Mutating a nanobody against a cyanobacterial SH3 domain-containing protein

Our target is an SH3 domain-containing protein from Cyanobacteriota.

Target sequence: MKRQTLHPFLTTTLATILFGLTATRLLADPISITSDFSAPVTRSGQSGGAVDSNDCGFVPSAPQEVIQVSERMNYLRMSVESEGENPTLLVKGPNGRFCILADSGDGASMSGVWMPGTYEVYVGDEQGQNHQYTLRLSTQQ

Starting nanobody, numbered sequentially along the chain: QVQLVESGGGLVQAGGSLRLSCAASGFTISDSQMAWYRQAPGKEREWVAAIYGRSGKKKYADSVKGRFTISRDNAKNTVYLQMNSLKPEDTAVYYCYVAGHSFYWGQGTQVTVSA

Backbone model:
Amino acid sequence: MKRQTLHPFLTTTLATILFGLTATRLLADPISITSDFSAPVTRSGQSGGAVDSNDCGFVPSAPQEVIQVSERMNYLRMSVESEGENPTLLVKGPNGRFCILADSGDGASMSGVWMPGTYEVYVGDEQGQNHQYTLRLSTQQ
Amino acid sequence: QVQLVESGGGLVQAGGSLRLSCAASGFTISDSQMAWYRQAPGKEREWVAAIYGRSGKKKYADSVKGRFTISRDNAKNTVYLQMNSLKPEDTAVYYCYVAGHSFYWGQGTQVTVSA
Repeated sequence: MKRQTLHPFLTTTLATILFGLTATRLLADPISITSDFSAPVTRSGQSGGAVDSNDCGFVPSAPQEVIQVSERMNYLRMSVESEGENPTLLVKGPNGRFCILADSGDGASMSGVWMPGTYEVYVGDEQGQNHQYTLRLSTQQ
Repeated sequence: QVQLVESGGGLVQAGGSLRLSCAASGFTISDSQMAWYRQAPGKEREWVAAIYGRSGKKKYADSVKGRFTISRDNAKNTVYLQMNSLKPEDTAVYYCYVAGHSFYWGQGTQVTVSA
């Protein structure tokens, strides 16, 4: 059940959940993507949460994953699969906020060019349920 | 390059209709989730409607259900938003968006609904 590394504190970093927070109430270890990224990264967790996002289903109040991209990636694929049928990806990144819905049980995915910056990822559920998810980052399709 | 070009906005009286178009290039819309968002002055951009990739399933924000219809023409690589029974609160810049391939929005098309 433990989703994140306990930082001794935290004393604390991250999230722009909101700018102005310098403290380190990070809920997940950041995933660092550098130009030599080649092996897939997998993360697991529980989808859904109490926040009704309107367009992206029910999401947690803080991101489940934080991805730090140090250089432009010409191709990176992020996908989520869930034990439920209706996972969503809400992504807040350097170019804005995006919602990706699952399509016909195939999960939700986002791929293509990723600019440098921090991407906060929320794994939601359209119907407000909580299911085990697996999130994968890869340079492969 | 991914490019989205919105058109079809304009000034219309309440109760009227408009049809927005979003011409896409650099990817095939039939394999992508496409969506419309809108932004009124001083407000955050809000989702309006989406059409799923291969399934073609459609979803709408509660505020527009029954009045707006999203559709697509795969041969023209174009997504549409038919807006009927327009209300002053529908006044906004409307943006097309593609999930899964790009972080780009189009330039937007202005819709103004007068009372």

All the structures and changes in binding that follow are computed, and none has been measured.

We begin with two mutations in the binder's CDR3 loop, Y97R and F103K, and predicted affinity is lower. Originally, both aromatic rings lie against the target's Phe98, and Phe103 also reaches target Asn95, Met110 and Tyr119. The candidate cannot be placed reliably on the target. Charges probably suit this largely hydrophobic patch poorly, though we cannot blame either mutation alone. The starting design remains the current lead.

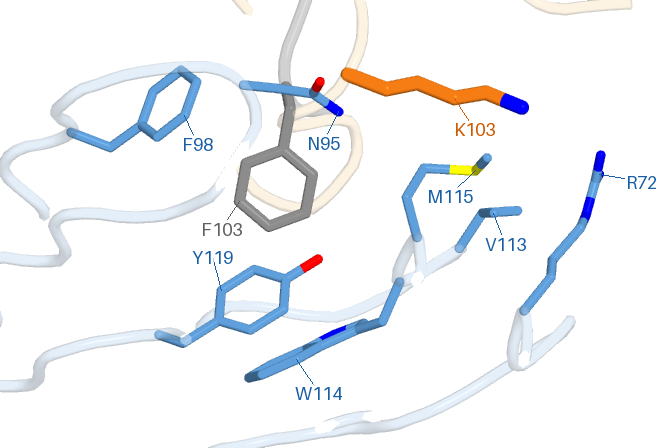
F103K near target Asn95, Phe98 and Tyr119, with the old side chain in gray, the new one in orange and target residues in blue. Throughout, dashed lines are the polar contacts of just the one model drawn; a bond that most other predictions lack is treated as absent in the text.

The next candidate pairs Y52R in CDR2 with A99P in CDR3, and it is expected to be a much stronger binder. Tyr52 rested against the target's Leu101, Ala102 and Asp103. Arginine still lies along Leu101 and Asp103, but adds a hydrogen bond to the Ala102 backbone and a salt bridge to target Glu126. Meanwhile, Pro99 settles onto target Ile100, which alanine only grazed. Either change could contribute, and both go into the current lead.

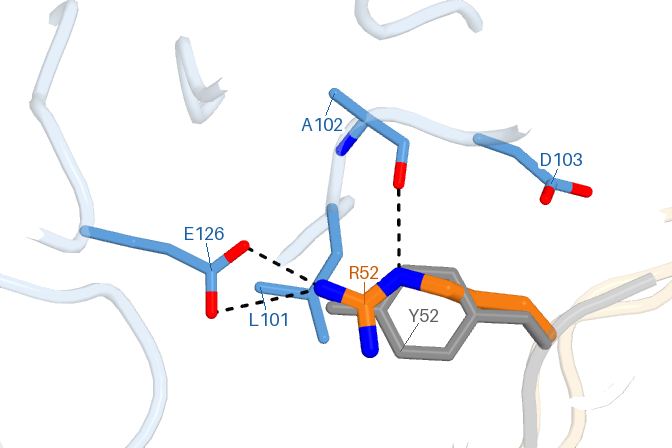
Y52R with target Leu101, Ala102, Asp103 and Glu126.

With Y104H in CDR3, predicted affinity is about the same. The tyrosine only brushes target Asn95 and histidine finds no lasting contact, so little seems to be at stake here. We keep the tyrosine.

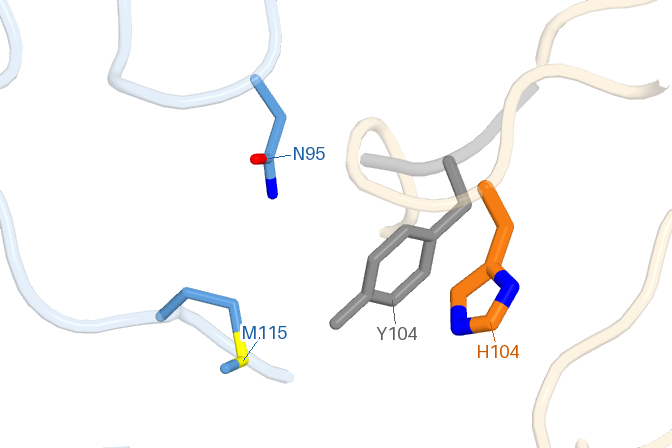
Y104H with target Asn95 and Met115.

Back in CDR2, R52F lowers predicted affinity. Phenylalanine still touches target Leu101, but it cannot pair with Glu126 or donate a hydrogen bond to Ala102. The binder's Gly53 and Ser55 also lose their backbone hydrogen bonds to target Asp103. This acidic region seems to need more than hydrophobic packing, so Arg52 stays.

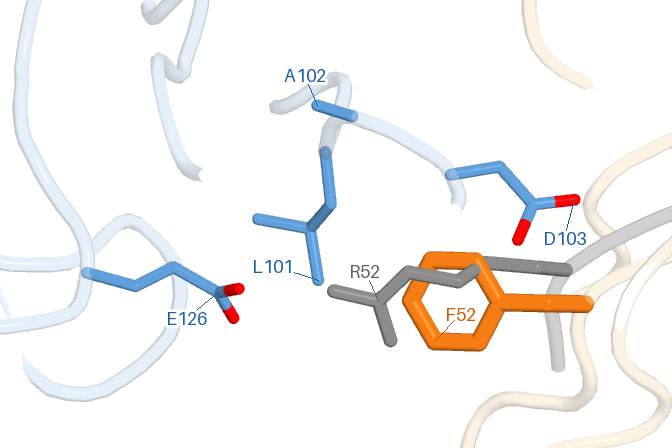
R52F with target Leu101, Ala102, Asp103 and Glu126.

Now take F103P in CDR3, for which predicted affinity is higher. In the current lead, Phe103 sits against target Phe98, Met110 and Trp114. Proline instead touches target Met115 and makes a backbone hydrogen bond to Asn95. That exchange does not obviously explain a gain, although proline may help by restricting the loop's shape. We carry Pro103 forward.

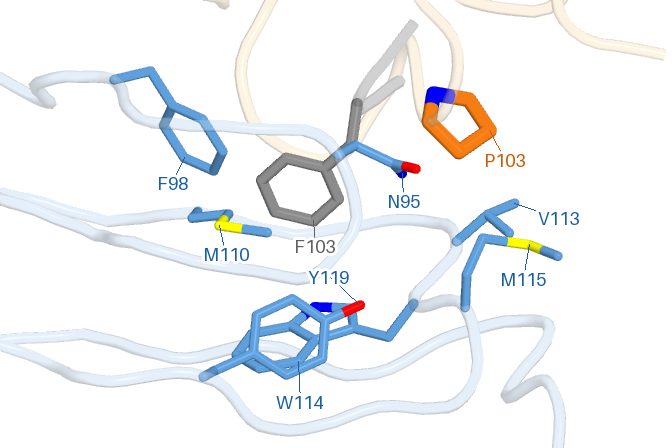
F103P with target Asn95, Phe98, Met110, Trp114 and Met115.

R52K leaves predicted affinity essentially unchanged. The binder shifts on the target, but lysine reproduces arginine's contacts, including the hydrogen bond to target Ala102 and the salt bridge to Glu126. Set beside tyrosine and phenylalanine, this suggests that a long, positive side chain is what counts. The current lead keeps arginine.

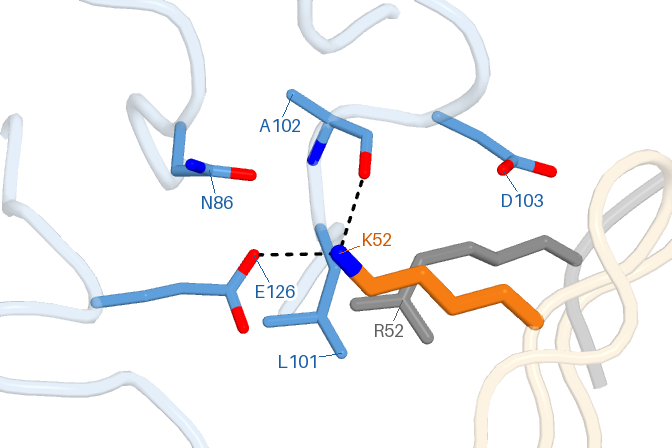
R52K with target Leu101, Ala102, Asp103 and Glu126.

A candidate carrying S55R and K59L, both in CDR2, is expected to be a much weaker binder. Ser55 had hydrogen-bonded to target Asp103 through both backbone and side chain, while Lys59 bonded to the backbone of target Asp55 and paired with Glu126. No dependable structure of the new complex emerges. Leucine cannot make lysine's polar contacts, and arginine may be too bulky in serine's place, but we cannot separate the two effects. Neither mutation is kept.

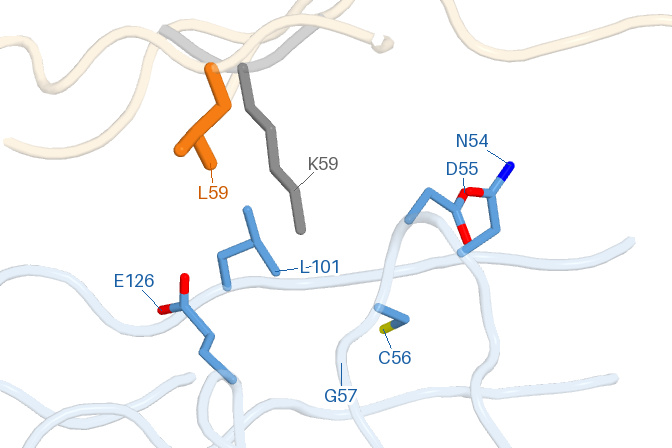
K59L with target Asn54, Asp55, Leu101 and Glu126.

Staying in CDR2, R54K makes no appreciable difference to predicted affinity. Lysine preserves the backbone hydrogen bond to target Asp103 and the salt bridge to Asp106. Arginine's additional packing against Asp106 appears dispensable, but the current lead stays as it is.

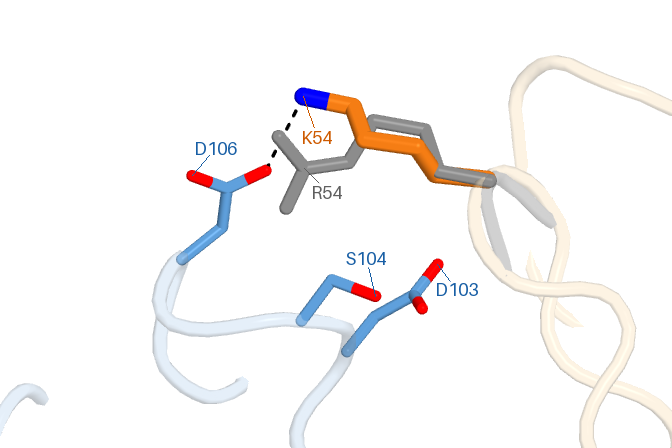
R54K with target Asp103, Ser104 and Asp106.

At the same position, R54G gives a much lower predicted affinity. The salt bridge to target Asp106 disappears, and the hydrogen bond to Asp103 dwindles to a glancing contact. Since lysine is tolerated, the missing charge is a likely cause, and glycine's flexibility may also loosen the loop. We retain Arg54.

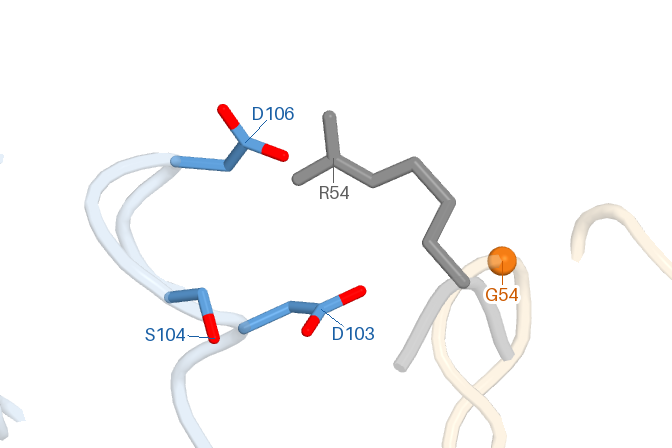
R54G with target Asp103, Ser104 and Asp106.

The Y104K candidate is expected to bind about as well as the current lead. By now Tyr104 has no persistent contact with the target, and lysine merely skims target Asn95. As with histidine, this peripheral CDR3 position seems indifferent, and the mutation is not adopted.

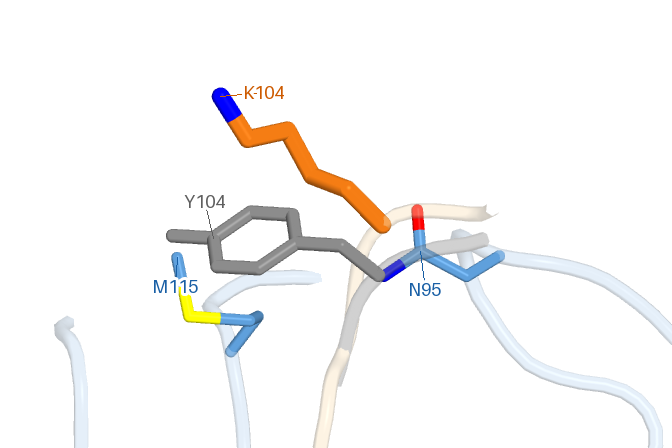
Y104K with target Asn95 and Met115.

Combining Y97N and P99V in CDR3 gives what is expected to be a weaker binder. Tyr97 and Pro99 both lean on the target's Phe98. Asparagine hardly reaches that ring, and valine holds on to target Ile100 only. The binder's Trp105 picks up contact with Phe98, apparently without making up the difference. Either mutation could be responsible, and we drop both.

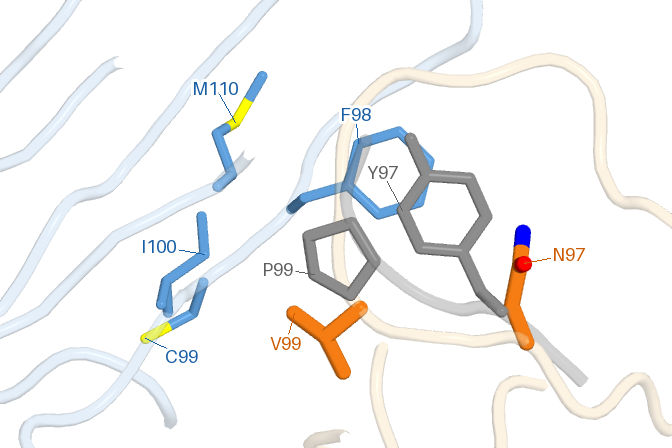
Y97N and P99V with target Phe98, Cys99, Ile100 and Met110.

With P99S alone, predicted affinity is far lower. Serine still meets target Ile100 but loses Phe98, and the binder's Pro103 comes away from target Met115. Gains elsewhere, including a backbone hydrogen bond from binder Gly100 to target Ser111, do not compensate. Proline plausibly supplies both a nonpolar surface and a fixed backbone, so it stays.

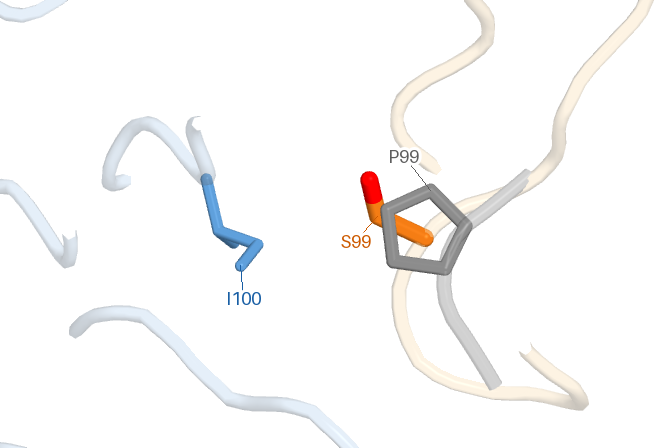
P99S with target Ile100, the old binder overlaid on the new pose.

A50G removes a single methyl group from CDR2, and predicted affinity is lower. Alanine only lightly touches target Leu101, and glycine has no stable contact at all. The binder's Lys59 also loses its hydrogen bond to the backbone of target Asp55. The effect may therefore be indirect, with alanine steadying its neighbours. We keep Ala50.

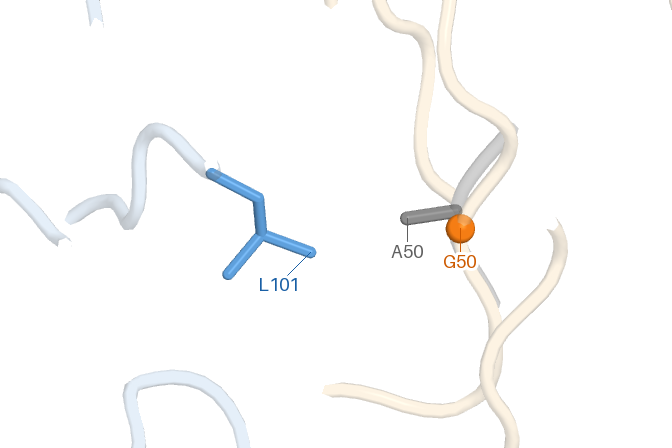
A50G with target Leu101.

Next comes H101F in CDR3, and this candidate is expected to be a much stronger binder. Histidine scarcely reached target Ser111, whereas phenylalanine nestles among the target's Met78, Phe98, Met110, Ser111, Trp114 and Tyr119. A pocket lined with methionines and aromatic rings suits a nonpolar ring, and filling it probably explains the gain. Nearby, the binder's Tyr97 trades its packing on Phe98 for a hydrogen bond to the backbone of target Arg97. Phe101 joins the current lead.

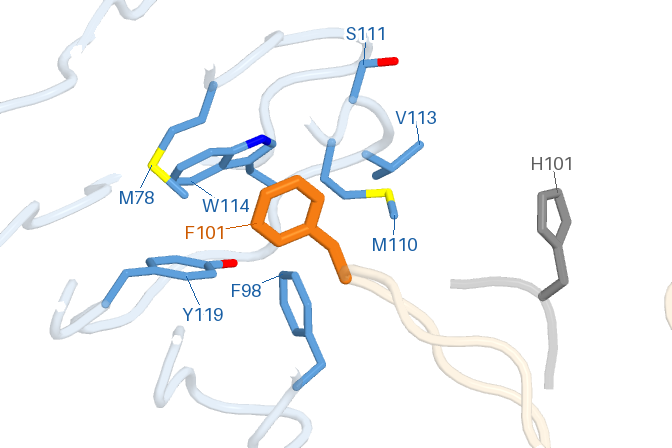
H101F with target Met78, Phe98, Met110, Trp114 and Tyr119, the old binder overlaid on the new pose.

P103F restores the starting residue at that position, and predicted affinity is much lower. Proline was only grazing target Asn95, while phenylalanine contacts Asn95, Phe98, Met110 and Tyr119. Why should more contact hurt? The binder's Phe101 uses much of the same surface, and it now loses target Met78. The two rings may be competing, and the loop also gives up proline's restraint. Pro103 remains.

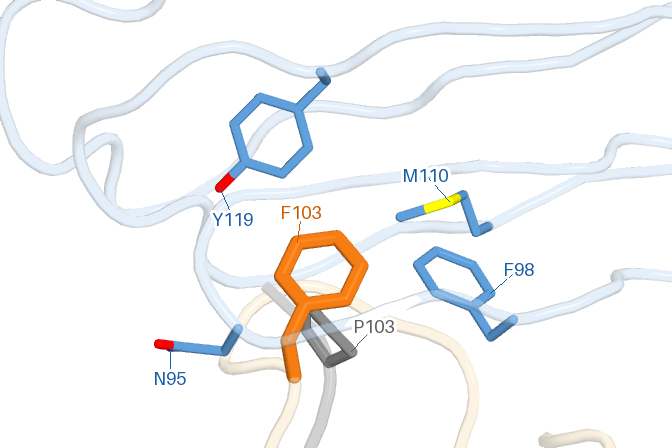
P103F with target Asn95, Phe98, Met110 and Tyr119, the old binder overlaid on the new pose.

The P99F candidate is expected to be a far weaker binder. Phenylalanine touches target Phe98 and Ile100 just as proline does, and the losses appear elsewhere. Binder Tyr37 loses its hydrogen bond to target Asp55, and binder Trp47 and Lys59 part from target Asn54. The larger ring or freer backbone may alter how the whole nanobody sits. We keep proline.

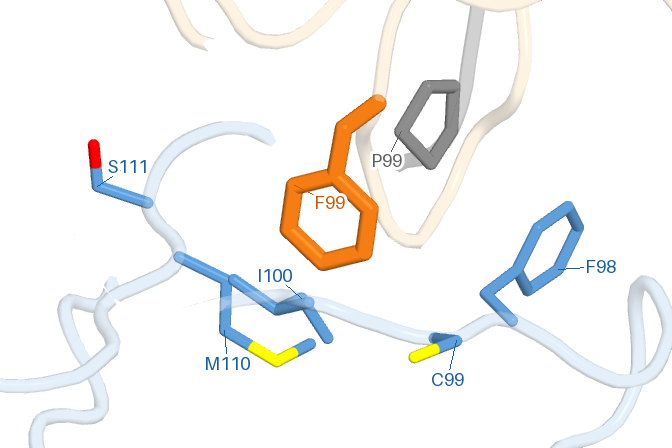
P99F with target Phe98, Cys99, Ile100, Met110 and Ser111.

The best design overall therefore carries Y52R, A99P, H101F and F103P, and its predicted affinity is much higher than that of the starting nanobody.

Final sequence: QVQLVESGGGLVQAGGSLRLSCAASGFTISDSQMAWYRQAPGKEREWVAAIRGRSGKKKYADSVKGRFTISRDNAKNTVYLQMNSLKPEDTAVYYCYVPGFSPYWGQGTQVTVSA

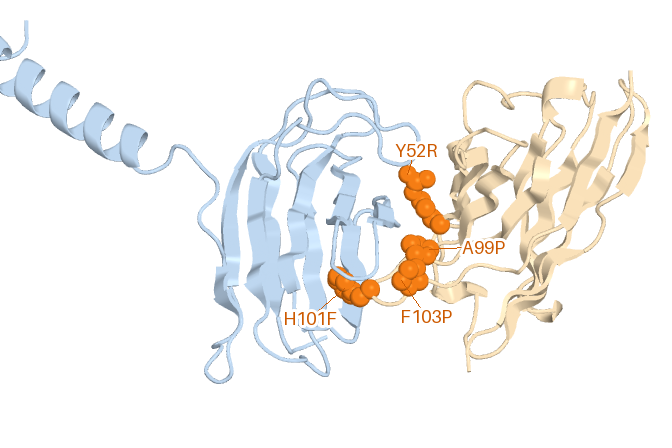
The whole final complex, with the target in pale blue, the binder in pale orange and side chains that differ from the start as orange spheres.

So what does this target want? Facing its acidic loops, the predictions favor long, positive side chains in CDR2: arginine or lysine at binder position 52 for target Glu126, and at position 54 for Asp106. They also favor keeping Ser55 and Lys59, although these were changed only together, and Ala50 over glycine. The binder's Gln33, Tyr37 and Trp47 contribute modelled contacts too, but were never varied.

Facing the hydrophobic patch around target Phe98, the predictions favor phenylalanine at binder position 101, flanked by prolines at 99 and 103. Tyr97 seems worth keeping, though it was never changed alone, while position 104 accepts tyrosine, histidine or lysine. The predictions argue against stripping positive charge from CDR2, swapping Pro99 for a small polar or bulky aromatic residue, and placing a phenylalanine at 103 on the surface that Phe101 already occupies.